Recognition of a cyanobacterial ferredoxin by an antibody Fv

An arginine, set between a glycine and an alanine in a loop, was the landmark of this site on a cyanobacterial ferredoxin. The rest of the site mixed charged and nonpolar residues from loops and helices. All structures and binding effects described here were computed, and none has been tested by experiment.

Target sequence: MSGISHHLLLCATASKAKCCDPTVGAASWDRLKQLVKQLGLEDPGRAAGIVLRSKADCLRICERGPVLLIWPDGCWYGEVTPERLEPILRQHVIAGEPIEEWLIQRTPMRCNQATAN

Starting Fv: VH: EVQLQESGPSLVKPSQTLSLTCSVTGDSSSSKEWSWIRKFPGNKLEYMGYIKNSVNIYYHPSLKSRISITRDTSKNQHYLQLSSVTTEDTATYYCANDIQPYWGEGTLVTVSA VL: DIVLTQSPATLSVTPGDSVSLSCRASQSAGEEVHWYQQKSHESPRLLIKYASILSSGIPSRFSGSGSGTDFTLSINSVETEDFGMYFCQQAYYLPLTFGGGTKLEIK

Binder residues are marked HC (heavy chain) or LC (light chain), and unmarked residues belong to the target. Numbering is sequential along each chain. The starting Fv engaged the target through its light chain, with salt bridges from LC E32 to R46, LC E31 to R90 and LC K49 to E97. Each mutant was made from, and compared with, the best design so far, called the parent.

The first mutation was LC Y92N, in CDR-L3. The tyrosine lay against G40 and R46, hydrogen-bonded to the G40 backbone, and made a main-chain hydrogen bond with A47. Predicted affinity was much lower, and the mutant could not be placed reliably on the target. Asparagine can form hydrogen bonds, but it probably lacked the reach and broad face needed to cover this loop.

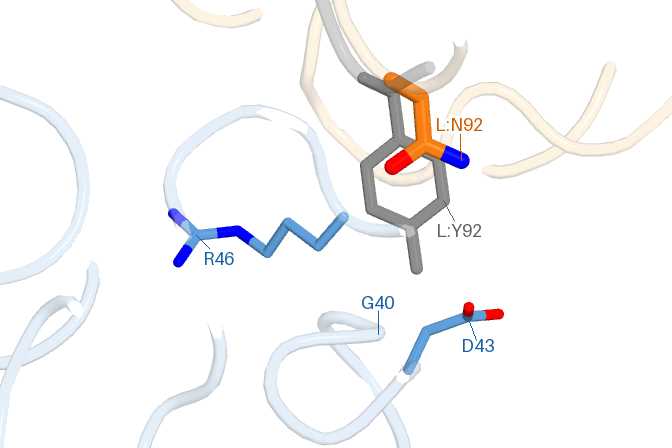
LC Y92N, laid onto the parent's pose beside target G40, D43 and R46, with the old side chain gray, the new one orange and target residues blue. Dashes in these pictures mark polar contacts in a single prediction; the discussion ignores those that don't recur across predictions.

LC Y92G removed the same ring from its place against G40 and R46. This mutant was predicted to bind far worse, with no dependable binding mode. Glycine retains the main-chain groups that could pair with A47, so those groups alone were apparently insufficient.

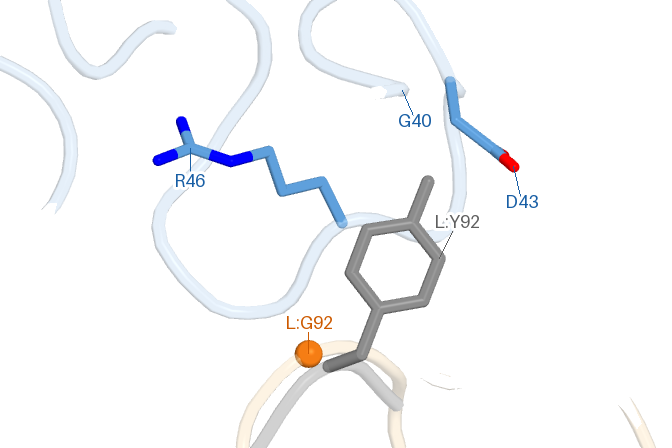
LC Y92G beside target G40, D43 and R46.

In CDR-L2, LC I53N replaced an isoleucine that only grazed A95. The mutation was expected to hurt binding badly, and the modeled complex became uncertain. So faint a contact did not explain the size of the loss, although a polar amide may have been poorly suited to the nonpolar surface near A95.

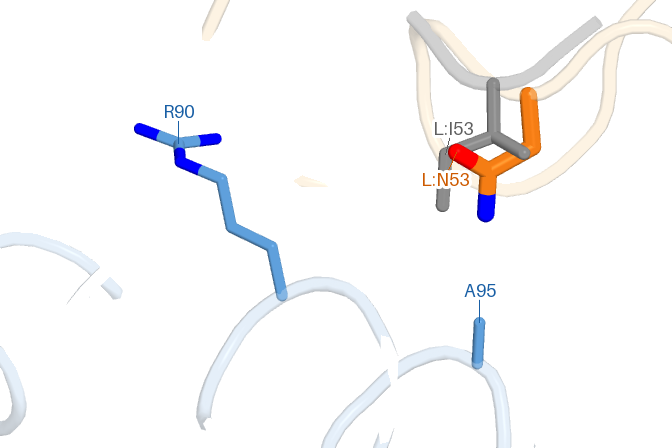
LC I53N near target R90 and A95.

LC I53F put an aromatic ring at that same marginal contact with A95. Predicted affinity was higher, and the mutant became the parent. The phenylalanine rested on R90, Q91 and A95. Its larger nonpolar surface probably reached across the helix to the hydrocarbon portions of the arginine and glutamine side chains.

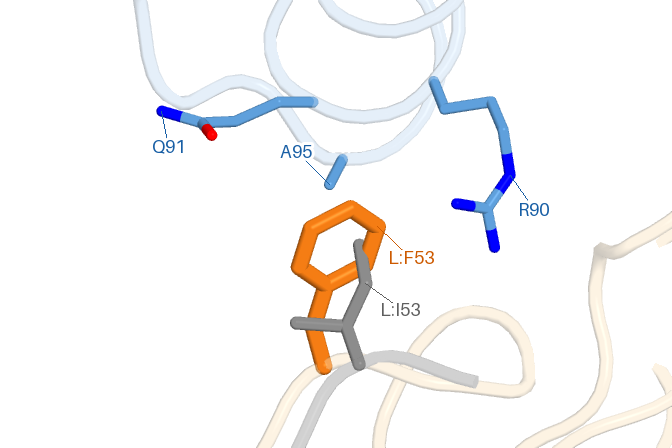
LC I53F with target R90, Q91 and A95.

LC F53L/A91G/Y93R altered that phenylalanine, an alanine at the edge of A47, and a tyrosine that hydrogen-bonded to D43 and lay against D43 and G45. Together the mutations were predicted to be harmless but no help, and the parent was kept. LC L53 only brushed R90 and A95, and LC G91 remained marginal to A47. LC R93 formed a salt bridge with D43 while still covering G45. The new charge pair may have offset the reduced packing, but the individual effects could not be separated.

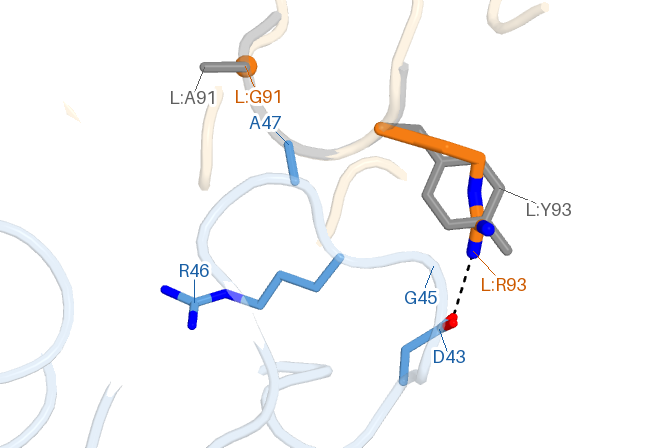
LC Y93R and LC A91G with target D43, G45, R46 and A47.

LC K49W exchanged the framework lysine that paired with E97. It was predicted to weaken binding severely, and no convincing pose emerged. Tryptophan cannot complement a carboxylate's charge, and its bulk may also have crowded the interface.

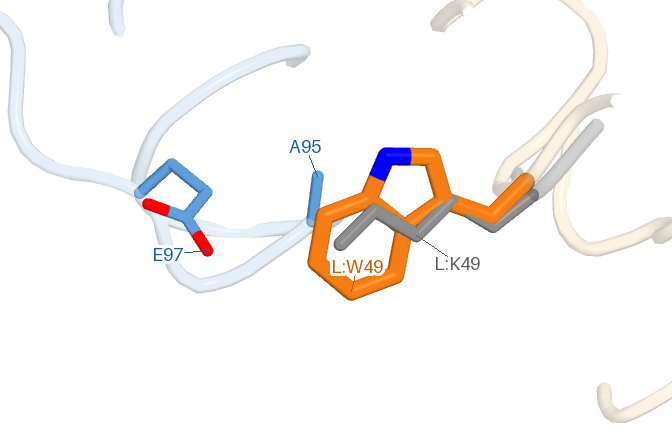
LC K49W near target A95 and E97.

LC Y50F took the hydroxyl from a ring seated on I94 and A95. Predicted affinity was essentially unchanged, and the tyrosine stayed in the parent. Phenylalanine covered the same residues, suggesting that this nonpolar patch was recognized by the ring and had little use for the hydroxyl.

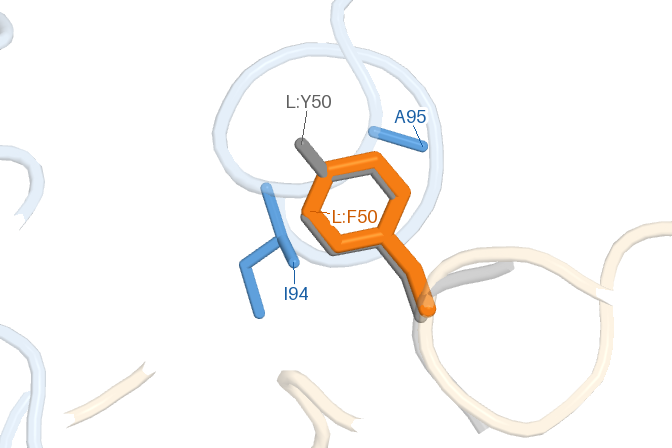
LC Y50F with target I94 and A95.

In CDR-L1, LC G30Y added a side chain where glycine had scarcely reached L39. The mutant was predicted to bind better and became the new parent. The tyrosine settled against Q38, L39 and G40, where a helix gives way to a loop. A flat ring probably suited this spot because G40, having no side chain, leaves the backbone accessible.

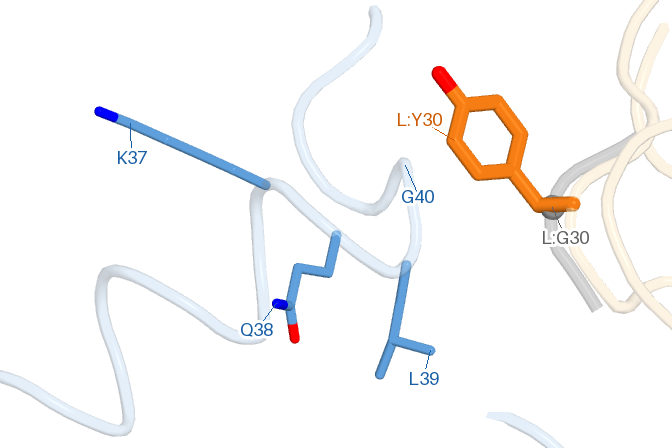
LC G30Y with target K37, Q38, L39 and G40.

HC I99N changed a CDR-H3 residue that had no persistent contact with the target. It was expected neither to help nor to hurt, and was not retained. The asparagine also stayed clear of the target, which likely accounted for the tolerance.

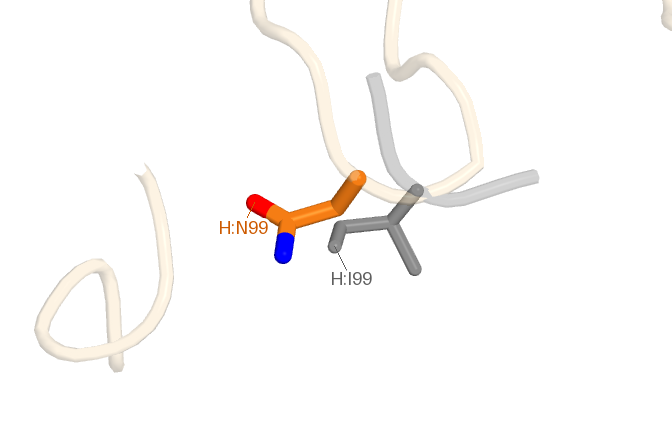
HC I99N, with no target residue close enough to be drawn.

LC A91V enlarged the alanine on the fringe of A47. Binding was predicted to stay about the same, so the parent stood. Valine came into no fuller contact with A47, and its extra methyl groups apparently found little to cover.

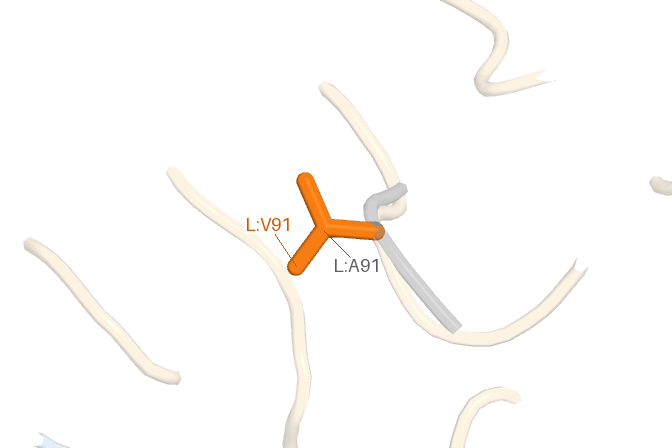
LC A91V, with no target residue close enough to be drawn.

The next mutant combined HC P101G with LC A91V/Y92F. The proline had no lasting target contact, the alanine bordered A47, and the tyrosine held its place on G40, R46 and A47. The combination was predicted to strengthen binding, and all three mutations were carried forward. The pose shifted. LC F92 gave up the hydrogen bond to G40 but lay against G40, D43 and R46 and kept the main-chain bond with A47, while LC S52 gained a hydrogen bond to R90. HC G101 remained away from the target and LC V91 stayed peripheral. The hydroxyl at LC 92 thus seemed dispensable, but no single mutation could be credited with the gain.

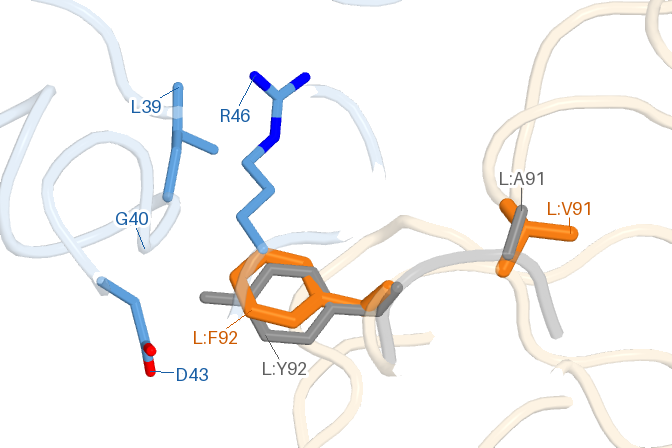
LC Y92F and LC A91V with target L39, G40, D43 and R46.

LC E32W replaced the glutamate that formed a salt bridge with R46 and, in this parent, also touched I94. Predicted affinity fell sharply. The tryptophan hydrogen-bonded to the L39 backbone and contacted L41 and I94. Elsewhere, LC Y30 bonded to D43, LC Y50 bonded to the I94 backbone and LC E31 paired with R90, while LC S52 lost R90 and LC F53 lost Q91. The new contacts probably could not make up for leaving R46 without its countercharge.

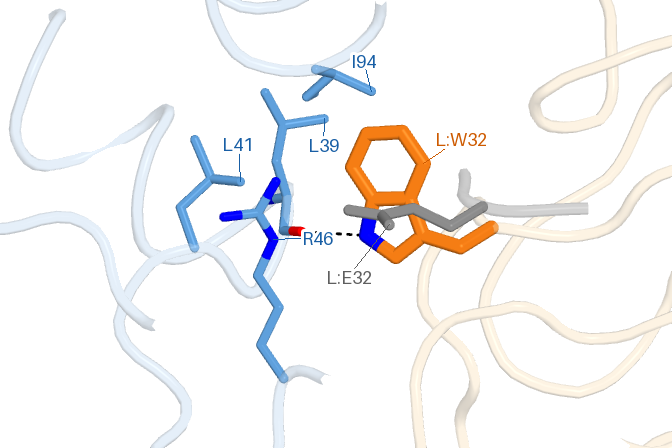
LC E32W with target L39, L41, R46 and I94.

LC Y30H/Y50F/F92V changed the rings lying on L39 and G40, on I94 and A95, and on G40, D43 and R46, respectively. This set was predicted to be very harmful. LC H30 and LC F50 kept their predecessors' partners, but LC V92 retained only the main-chain bond with A47. As the pose shifted, LC Y93 moved its packing from D43 to R46, and LC E31 replaced LC S52 as a partner of R90. Loss of the ring at LC 92 was a plausible cause, though the histidine may have contributed.

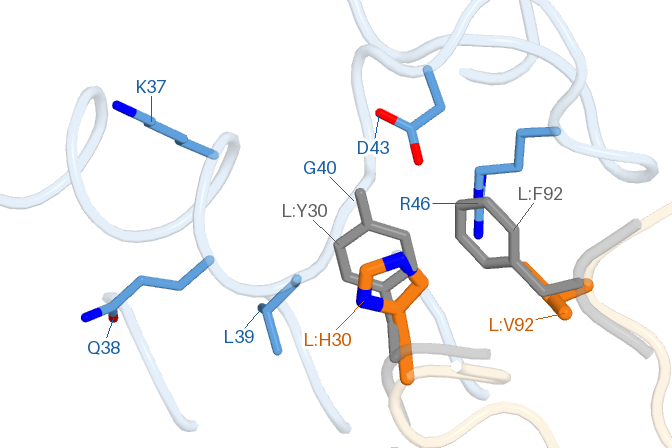
LC F92V and LC Y30H with target K37, Q38, L39, G40, D43 and R46.

LC Y30M substituted a flexible chain for the ring on L39 and G40. The mutant was predicted to bind much worse. Methionine reached the same residues, but the pose moved: LC E32 left I94 and LC S52 released R90, while LC E31 paired with R90 and LC Y93 met R46. The local contacts did not explain the loss, though methionine may have favored a poorer overall orientation.

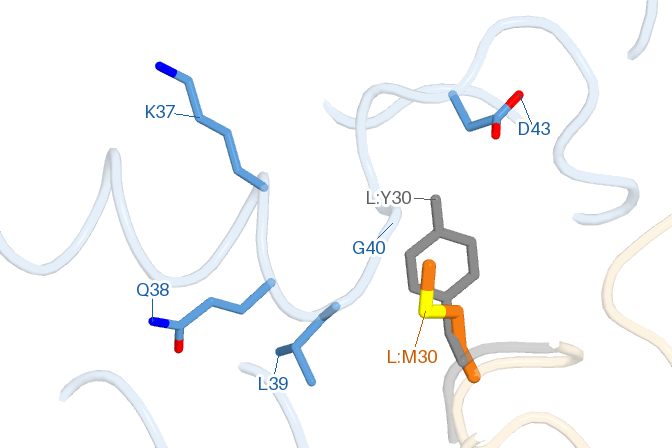
LC Y30M with target K37, Q38, L39, G40 and D43.

LC Y30I/E31M/F92V replaced the tyrosine on L39 and G40, a glutamate against L39, and the phenylalanine on G40, D43 and R46. Predicted affinity was far below the parent's. LC I30 touched only L39, LC M31 turned to R90 and I94, and LC V92 again kept just its backbone bond with A47. In the shifted pose LC Y93 reached R46, but LC S52 and LC F53 lost R90. Uncovering G40 may have been costly, although no mutation was isolated.

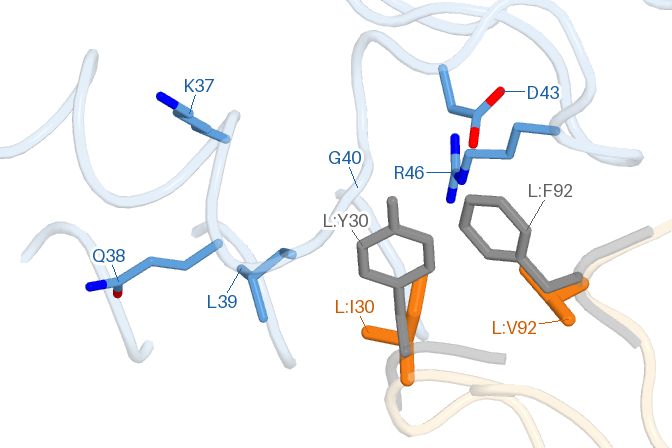
LC F92V and LC Y30I with target K37, Q38, L39, G40, D43 and R46.

The best design overall carried HC P101G and LC G30Y/I53F/A91V/Y92F. It was predicted to bind far better than the starting Fv, with a confidently modeled interface.

Final Fv: VH: EVQLQESGPSLVKPSQTLSLTCSVTGDSSSSKEWSWIRKFPGNKLEYMGYIKNSVNIYYHPSLKSRISITRDTSKNQHYLQLSSVTTEDTATYYCANDIQGYWGEGTLVTVSA VL: DIVLTQSPATLSVTPGDSVSLSCRASQSAYEEVHWYQQKSHESPRLLIKYASFLSSGIPSRFSGSGSGTDFTLSINSVETEDFGMYFCQQVFYLPLTFGGGTKLEIK

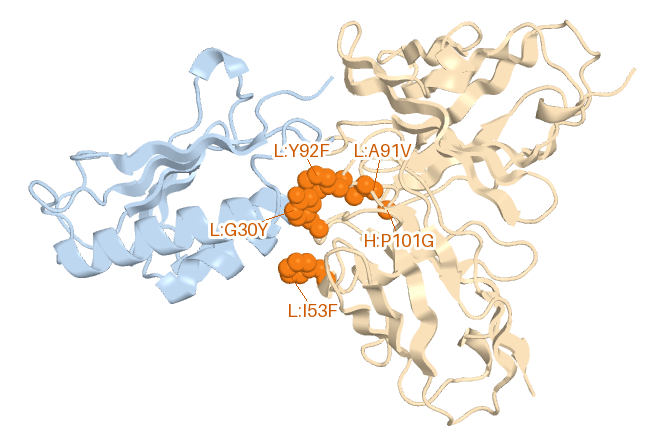
The whole final complex, with the target pale blue, the binder pale orange and side chains that differ from the start as orange spheres.

The predictions favored a light-chain interface built from aromatic rings and complementary charges. The preferred residues were phenylalanine or tyrosine at LC 92 over G40 and R46, tyrosine at LC 30 against L39 and G40, and phenylalanine at LC 53 across R90, Q91 and A95. Either ring served at LC 50 on I94 and A95. The salt bridges called for glutamate at LC 32 opposite R46 and lysine at LC 49 opposite E97. At LC 93, D43 accepted tyrosine or, within a combined mutant, arginine, while LC 91 and HC 99 tolerated the changes tried. The changes to avoid, by these predictions, were small side chains at LC 92, asparagine at LC 53, methionine at LC 30, and tryptophan in place of either salt-bridging residue.